# Mutating a minibinder against a Knr4/Smi1-like protein

The target is a Knr4/Smi1-like domain-containing protein from Planctomycetia.

Target sequence: MRKLWARIKAALRASAPDRLAVLAGGATPEVIADAETRLGVTLPVDVRESYAVHNGSGDADVLAHRTMGLIDVPLLSLDAVVRDREMWLGWWEDGSFDDRRADPRGPVRAQWWCRGWVPVTWDGGGDHLCIDLDPASGGVSGQVIYFCHEVGPVEVVAPSWRAYLEGYAADLESGRLRFEGGELVALG

Starting binder sequence: MKMTRKEATEYVLKKHGYDSKKYRYKASLYPSDSGKITVFITVWDKNGNREYLLEKLDAKLVR

In silico complex, binder last:
Amino acid sequence: MRKLWARIKAALRASAPDRLAVLAGGATPEVIADAETRLGVTLPVDVRESYAVHNGSGDADVLAHRTMGLIDVPLLSLDAVVRDREMWLGWWEDGSFDDRRADPRGPVRAQWWCRGWVPVTWDGGGDHLCIDLDPASGGVSGQVIYFCHEVGPVEVVAPSWRAYLEGYAADLESGRLRFEGGELVALG
Amino acid sequence: MKMTRKEATEYVLKKHGYDSKKYRYKASLYPSDSGKITVFITVWDKNGNREYLLEKLDAKLVR
């Protein structure tokens, strides 16, 4: 996991170095365990290892969403993960989205929110990549899904957080994704 | 007379105790199946902490 973040940071240093200034250090085992208690889940090993390297990026856009258009996004700190998950779960459980229909692609539960979803990124407007700990039939626990605040869950993005980060790092290294004029753009 | 999307956003901010001239915010307005418009707002406080606001307005009140 540390080497994987080093690849991402090397790409950021080359073309968007200002984003590294607010990238947090790793969470301690105690901070991770506290977050798991507050969430009522056990995080997958790759997610725990990732947060042990960096516990959020503040407002610095160090990762990417691609499902509803390409945009660079911050990594949520574990405190922000808990806060955002509690908000979505609260709205789901009080019926705020009972008049909306979720229709995701692939093995994702067709509901607006799920206790097993842990948001780890955000786009500034309510979209998240989530760690999915309660997939629909045929899914994999720990798979990464995209949640859109306007349409609900959309799709599986990667089979794990490690796989998401590996794909992102590879895209930055190959130039399929690059930062240009402070914005993330896709090439061919 | 119907509110604009901006006026609806300001109405929701004010209802939750935020003056739209004093706080940074980002709003998304989208229809639901019930003939309502969902107004979803991210607002940042003076310390940079964020809050999410959710309101449903009758679609007939917004243009």
């Amino acid at each position: 996991m540390r080497k994987l973040w080093a690849r991402i940071k090397a790409a950021l240093r080359a073309s968007a170095p200002d984003r590294l200034a607010v990238l947090a250090g790793g969470a301690t085992p105690e901070v991770i365990a506290d977050a798991e208690t507050r969430l009522g889940v056990t995080l997958p090993v790759d997610v725990r290892e990732s947060y042990a390297v960096h516990n959020g990026s503040g407002d610095a856009d160090v990762l990417a969403h691609r499902t509803m258009g390409l945009i660079d996004v911050p990594l949520l700190s574990l405190d922000a993960v808990v806060r955002d998950r509690e908000m979505w779960l609260g709205w789901w459980e009080d019926g705020s989205f009972d008049d909306r229909r979720a229709d995701p692609r692939g093995p994702v539960r067709a509901q607006w929110w799920c206790r097993g979803w842990v948001p780890v990124t955000w786009d500034g407007g309510g979209d998240h990549l989530c760690i999915d700990l309660d997939p629909a039939s045929g899914g994999v626990s720990g798979q990464v899904i995209y949640f859109c605040h306007e349409v609900g869950p959309v799709e599986v993005v990667a089979p794990s957080w490690r796989a998401y980060l590996e794909g992102y790092a590879a895209d930055l290294e190959s130039g399929r994704l690059r930062f240009e004029g402070g914005e993330l753009v896709a090439l061919g | 007379m119907k509110m604009t999307r901006k006026e609806a956003t300001e109405y929701v901010l004010k209802k939750h105790g935020y003056d739209s001239k004093k706080y940074r915010y980002k709003a998304s307005l989208y229809p639901s199946d019930s003939g309502k418009i969902t107004v979803f707002i991210t607002v940042w406080d003076k310390n940079g902490n964020r809050e999410y606001l959710l309101e449903k307005l009758d679609a007939k009140l917004v243009r």

All structures and binding outcomes here are predictions, with no measurements behind them.

## R to E at position 50, Y to R at position 52

How does the binder take these third-strand mutations? Predicted binding is weaker, so the starting design remains the parent. Its R50 forms a salt bridge with target D84, while Y52 hydrogen-bonds to D84 and lies against target M87, W91 and W122. The mutant cannot be placed reliably, perhaps because glutamate repels D84 and arginine replaces the ring poorly.

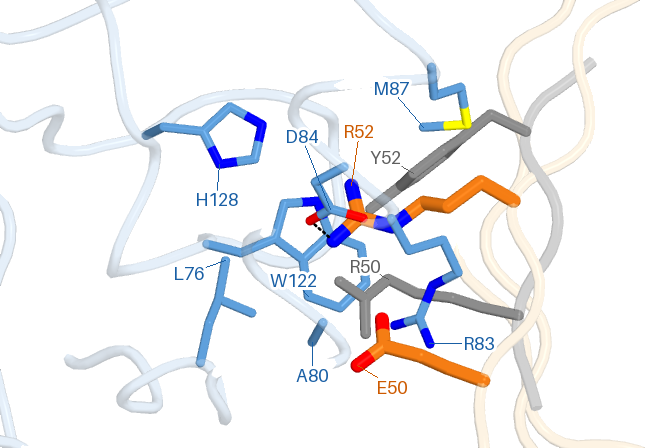
R to E at position 50 and Y to R at position 52 near target R83, D84 and W122, with old side chains gray, new ones orange and target residues blue. Dashes in these pictures mark polar contacts in a single prediction; some don't hold up in repeat predictions, and the text doesn't count them.

## F to L at position 40, T to I at position 42

What do aliphatic residues do on the second strand? Computed binding is about unchanged, and the parent stays. L40 keeps the phenylalanine's contacts with target W91 and H149 but misses W88 and G126. I42 still touches target W122 and adds G125, which may compensate.

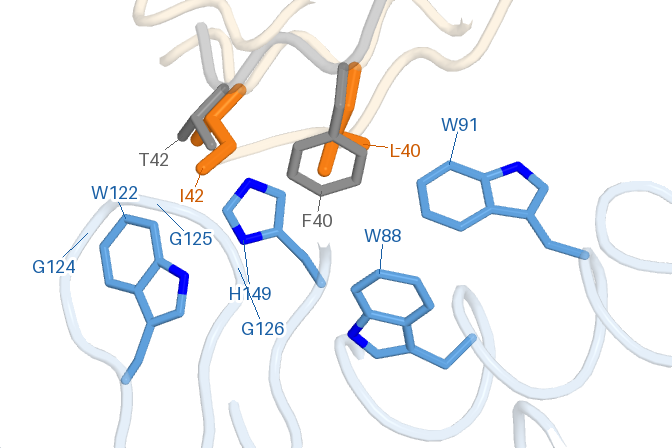
F to L at position 40 and T to I at position 42, with target W88, W91, W122 and H149.

## P to Y at position 31, F to N at position 40, W to I at position 44

What follows from mutating the first two strands together? Predicted affinity falls, and no dependable pose emerges. In the parent, P31's backbone bonds to target R100, while F40 and W44 meet target tryptophans. Removing both aromatic side chains plausibly costs nonpolar packing.

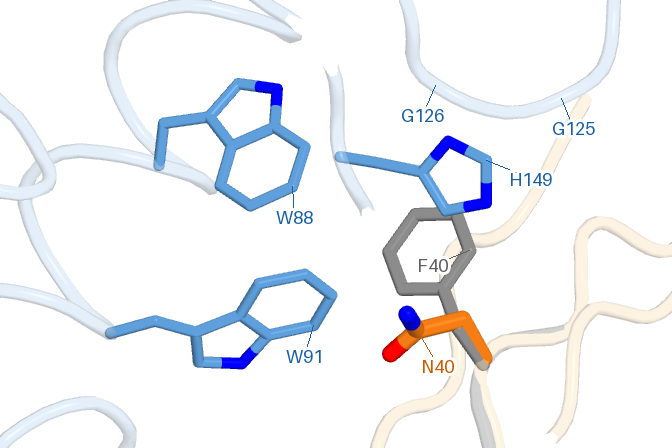
F to N at position 40, overlaid on the parent's pose near target W88, W91 and H149.

## T to D at position 38, T to H at position 42

Can two threonines give way to other polar residues? The pair is predicted to destabilize the complex, leaving its geometry uncertain. Binder T38 only grazes target R100, and T42 rests on W122. Aspartate might repel nearby target D99, or histidine might fit poorly.

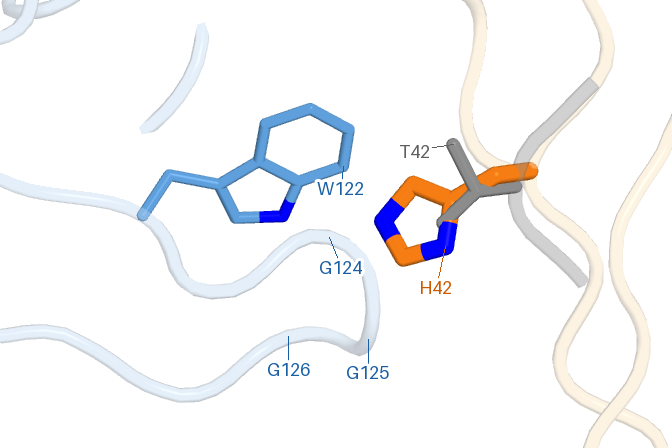
T to H at position 42, beside target W122 and G124 to G126.

## Y to F at position 30, D to L at position 33

What if the first strand and following loop become less polar? Computed binding goes up sharply, and this mutant becomes the parent. F30 gives up a hydrogen bond to target H149's backbone but still lies against R100, H149 and E150. L33 keeps the backbone bond to target D99. Removing a negative charge beside D99 probably helps, though neither mutation is tested alone.

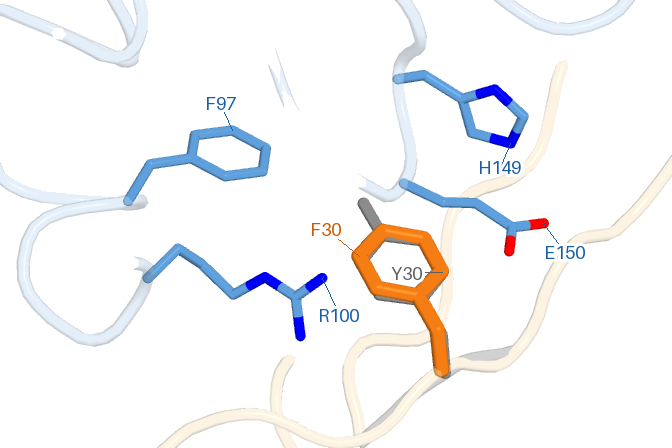
Y to F at position 30, among target F97, R100, H149 and E150.

## S to G at position 32, T to Y at position 38, Y to S at position 52

How does a mutant fare with one tyrosine added, another removed and a glycine in the loop? Predicted binding is much stronger, and all three mutations pass into the new parent.

T38 had no lasting contact, whereas Y38 packs against target F97, D99 and R100 and hydrogen-bonds to the S96 and D99 backbones. G32 loses serine's bond to D99, but binder residues 33 and 34 gain backbone bonds to it. S52 retains only target M87, giving up D84 and W91. The gains around D99 seem to outweigh the losses.

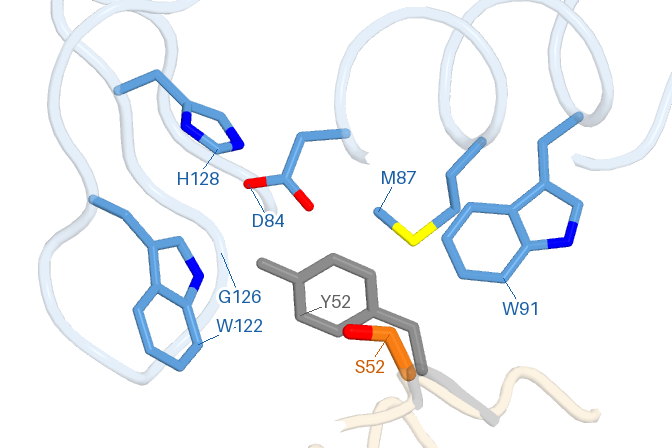
Y to S at position 52, near target D84, M87 and W91.

## F to K at position 30, F to M at position 40, R to L at position 50

What does one mutation in each of these three strands do? Predicted affinity falls steeply, with no trustworthy pose. The mutant removes both phenylalanines that meet target H149, along with the salt bridge to D84. Lysine may also be unwelcome beside target R100.

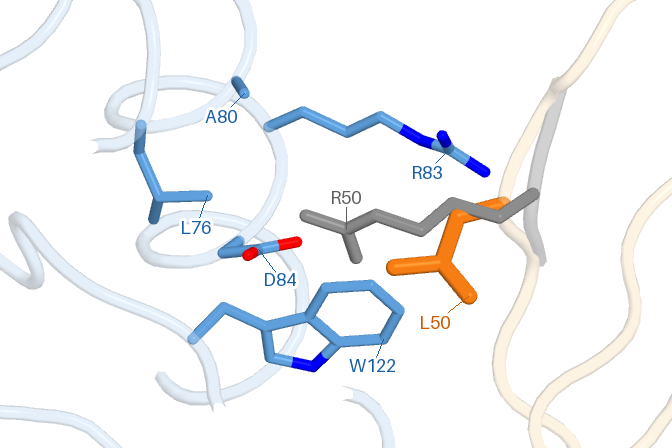
R to L at position 50, overlaid on the parent's pose near target R83, D84 and W122.

## G to N at position 32, R to F at position 50

How do a loop amide and a strand aromatic combine? Computed binding goes down a long way. F50 touches target L76 and W122, escaping arginine's like-charge encounter with R83 but forfeiting the D84 salt bridge. N32 bonds to target D99, yet binder L33 loses its backbone bonds there. Either loss could matter.

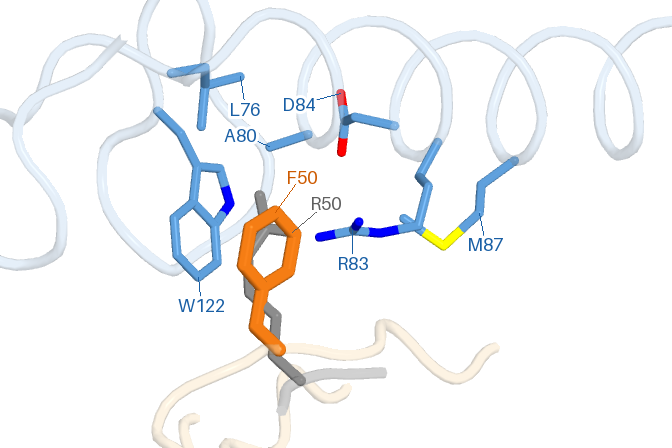
R to F at position 50, near target L76, R83, D84 and W122.

## G to A at position 32, E to R at position 51

What comes of an added methyl group and a reversed charge? Predicted binding is weaker. Like glycine, A32 only brushes target D99 and R100, and neither residue at binder position 51 makes lasting contact. Binder L33 and S34 each lose a backbone bond to D99, suggesting that glycine permits a more suitable loop shape.

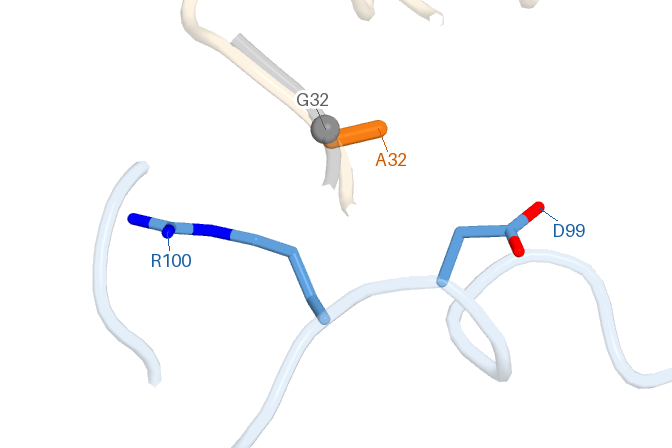
G to A at position 32, beside target D99 and R100.

## S to N at position 34, Y to M at position 38, L to A at position 53

What happens when the loop and two strands change together? The mutations are predicted to destabilize the complex greatly. N34 loses serine's bonds to target D99, and M38 keeps only F97 among tyrosine's partners. Binder position 53 hardly reaches target W91 either way, so the losses around D99 are the likelier cause.

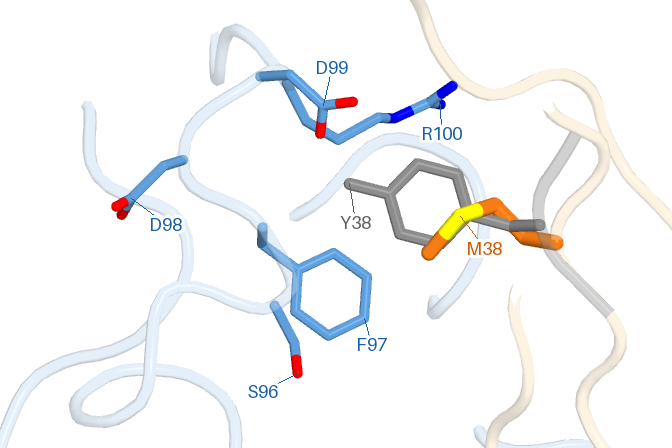
Y to M at position 38, alongside target S96 to R100.

## G to S at position 32, R to Y at position 50, S to P at position 52

How does the original loop serine fare with two third-strand mutations? Predicted affinity falls. S32 bonds to target D99, Y50 trades the D84 salt bridge for hydrogen bonds to R83 and D84, and P52 adds contact with W91. Binder K56 loses its bond to target S96, but these mostly added contacts do not readily explain the decline.

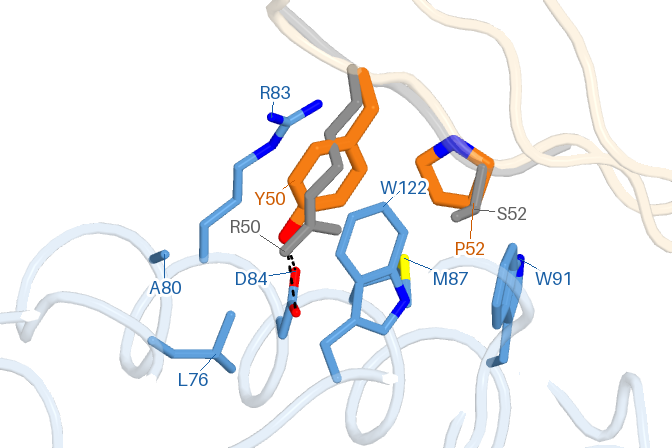
R to Y at position 50 and S to P at position 52, near target R83, D84, M87 and W91.

## L to H at position 33, T to K at position 42

What about polar side chains at these loop and strand sites? Computed binding goes down heavily, and the pose is unresolved. The parent's L33 rests against target D99 and R100, and T42 against W122. Histidine may pack less well, or lysine's charge may be costly to bury.

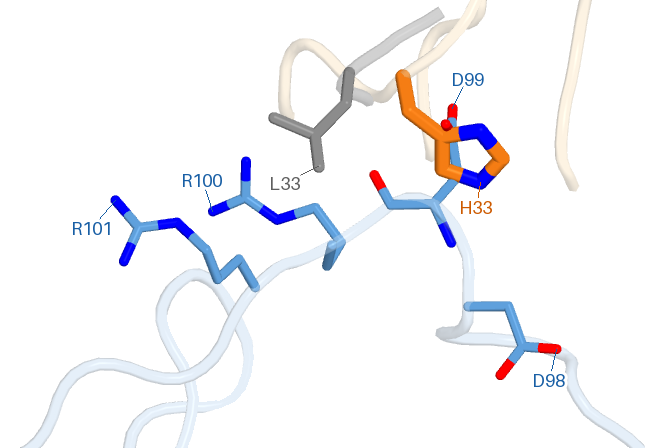
L to H at position 33, overlaid on the parent's pose beside target D99 and R100.

## L to Y at position 33, F to W at position 40, W to F at position 44

How does a new set of aromatic rings perform? Predicted binding is far weaker. Y33 adds target R101, W40 adds M87, F97 and a bond to G125's backbone, and F44 still meets W122. However, binder K26, F30 and K56 lose contacts with target G125, H149 and S96, respectively. Larger rings may displace their neighbors.

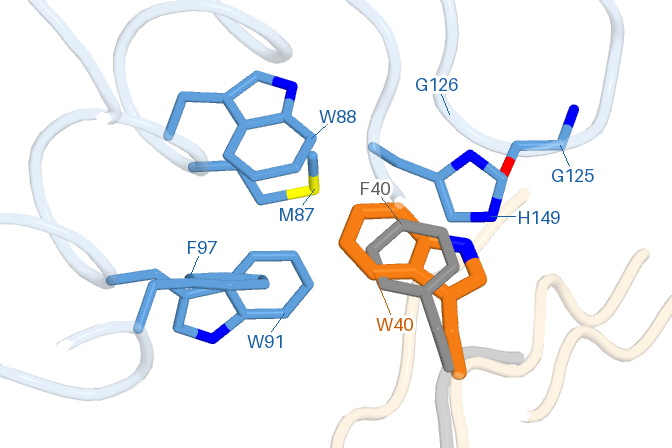
F to W at position 40, among target M87, W88, W91, F97 and H149.

## Y to L at position 38, T to N at position 42

What do leucine and asparagine bring to the second strand? Predicted affinity falls sharply. N42 keeps target W122 and adds a bond to G125's backbone. L38 touches target F97 and R100 but lacks tyrosine's hydrogen-bonding hydroxyl, and binder L33 and S34 each lose a backbone bond to D99. Y38 may help hold this network together.

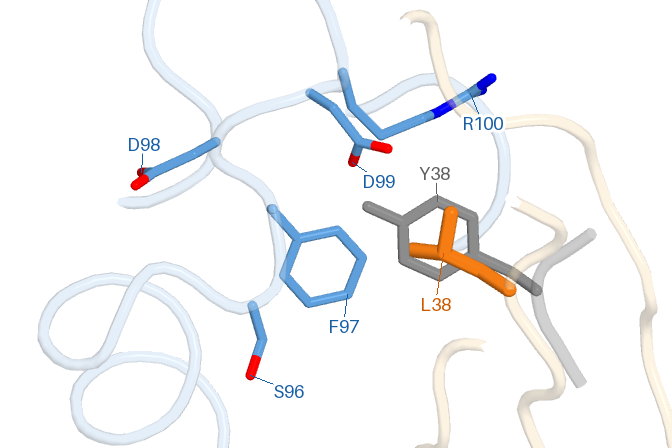
Y to L at position 38, alongside target S96 to R100.

## G to A at position 32, S to R at position 34

How does the loop respond to alanine and a positive charge? Computed binding goes down. A32 now touches target D99, while R34 forms a salt bridge with it and bonds to D98's backbone. Yet binder positions 33 and 34 each lose a backbone bond to D99, as in the earlier A32 mutant. The charge pairing apparently cannot compensate.

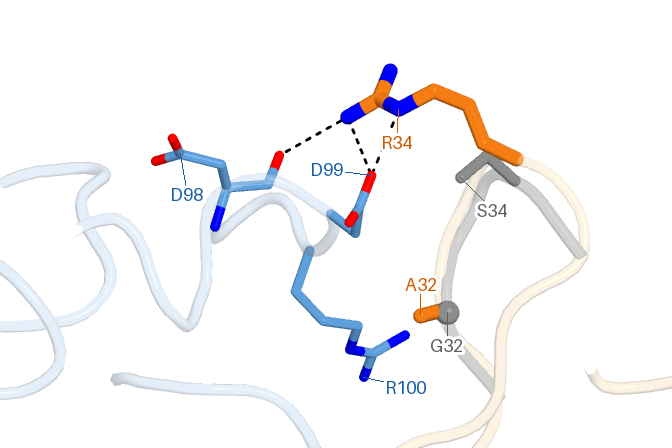
G to A at position 32 and S to R at position 34, near target D98, D99 and R100.

## L to N at position 33, Y to T at position 38, R to Y at position 50

What if the original threonine returns alongside two other mutations? The combination is predicted to destabilize the complex severely. N33 still bonds to target D99 but loses R100, and Y50 replaces the salt bridge with hydrogen bonds to target R83 and D84. T38 makes no persistent contact, again suggesting that tyrosine matters there.

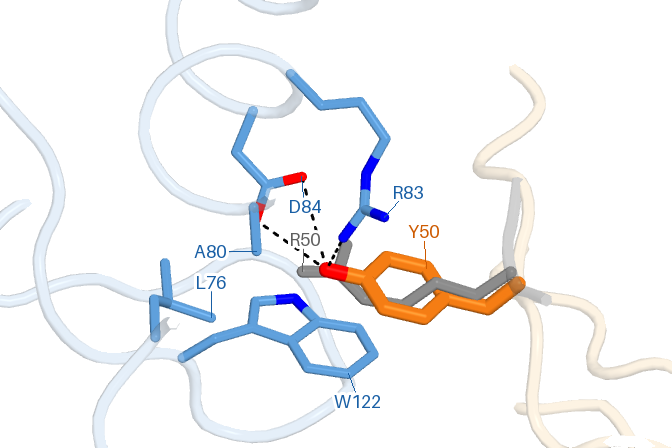
R to Y at position 50, near target R83, D84 and W122.

## What this target wants from a binder

The best design overall carries F30, G32, L33, Y38 and S52. Its predicted binding is much stronger than the starting design's, and its interface is modelled confidently.

Final binder sequence: MKMTRKEATEYVLKKHGYDSKKYRYKASLFPGLSGKIYVFITVWDKNGNRESLLEKLDAKLVR

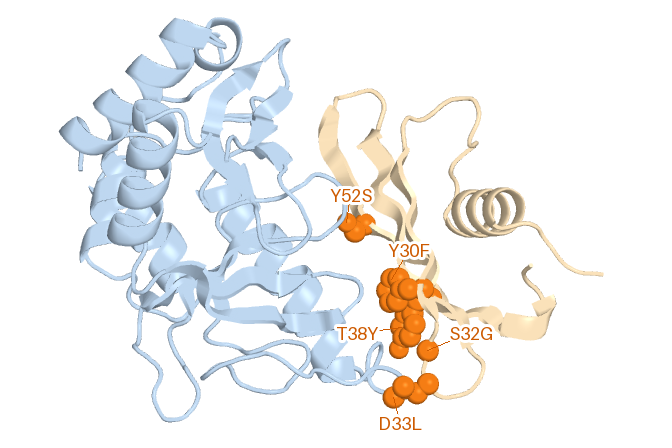
The final complex, with the target pale blue, the binder pale orange and mutated side chains as orange spheres.

Because mutations came in groups, individual preferences are inferences. Against the target's S96 to R100 loop, the predictions favor binder Y38 for its ring and hydroxyl, glycine at 32, uncharged leucine at 33 and serine at 34, with backbone hydrogen bonds to D99.

Beside target W91 and H149, they favor a nonpolar residue at binder position 40, phenylalanine or possibly leucine, with F30 also meeting H149. Binder L54 covers target W91 and F97, while T42 (or perhaps isoleucine) and W44 cover W122. Binder R50 pairs with target D84 despite nearby R83, and a small serine suffices at 52.

The predictions argue against replacing binder G32, Y38 or R50, enlarging position 40 to tryptophan, putting histidine, lysine or asparagine at 42, or adding side-chain contacts at the expense of the backbone bonds to target D99.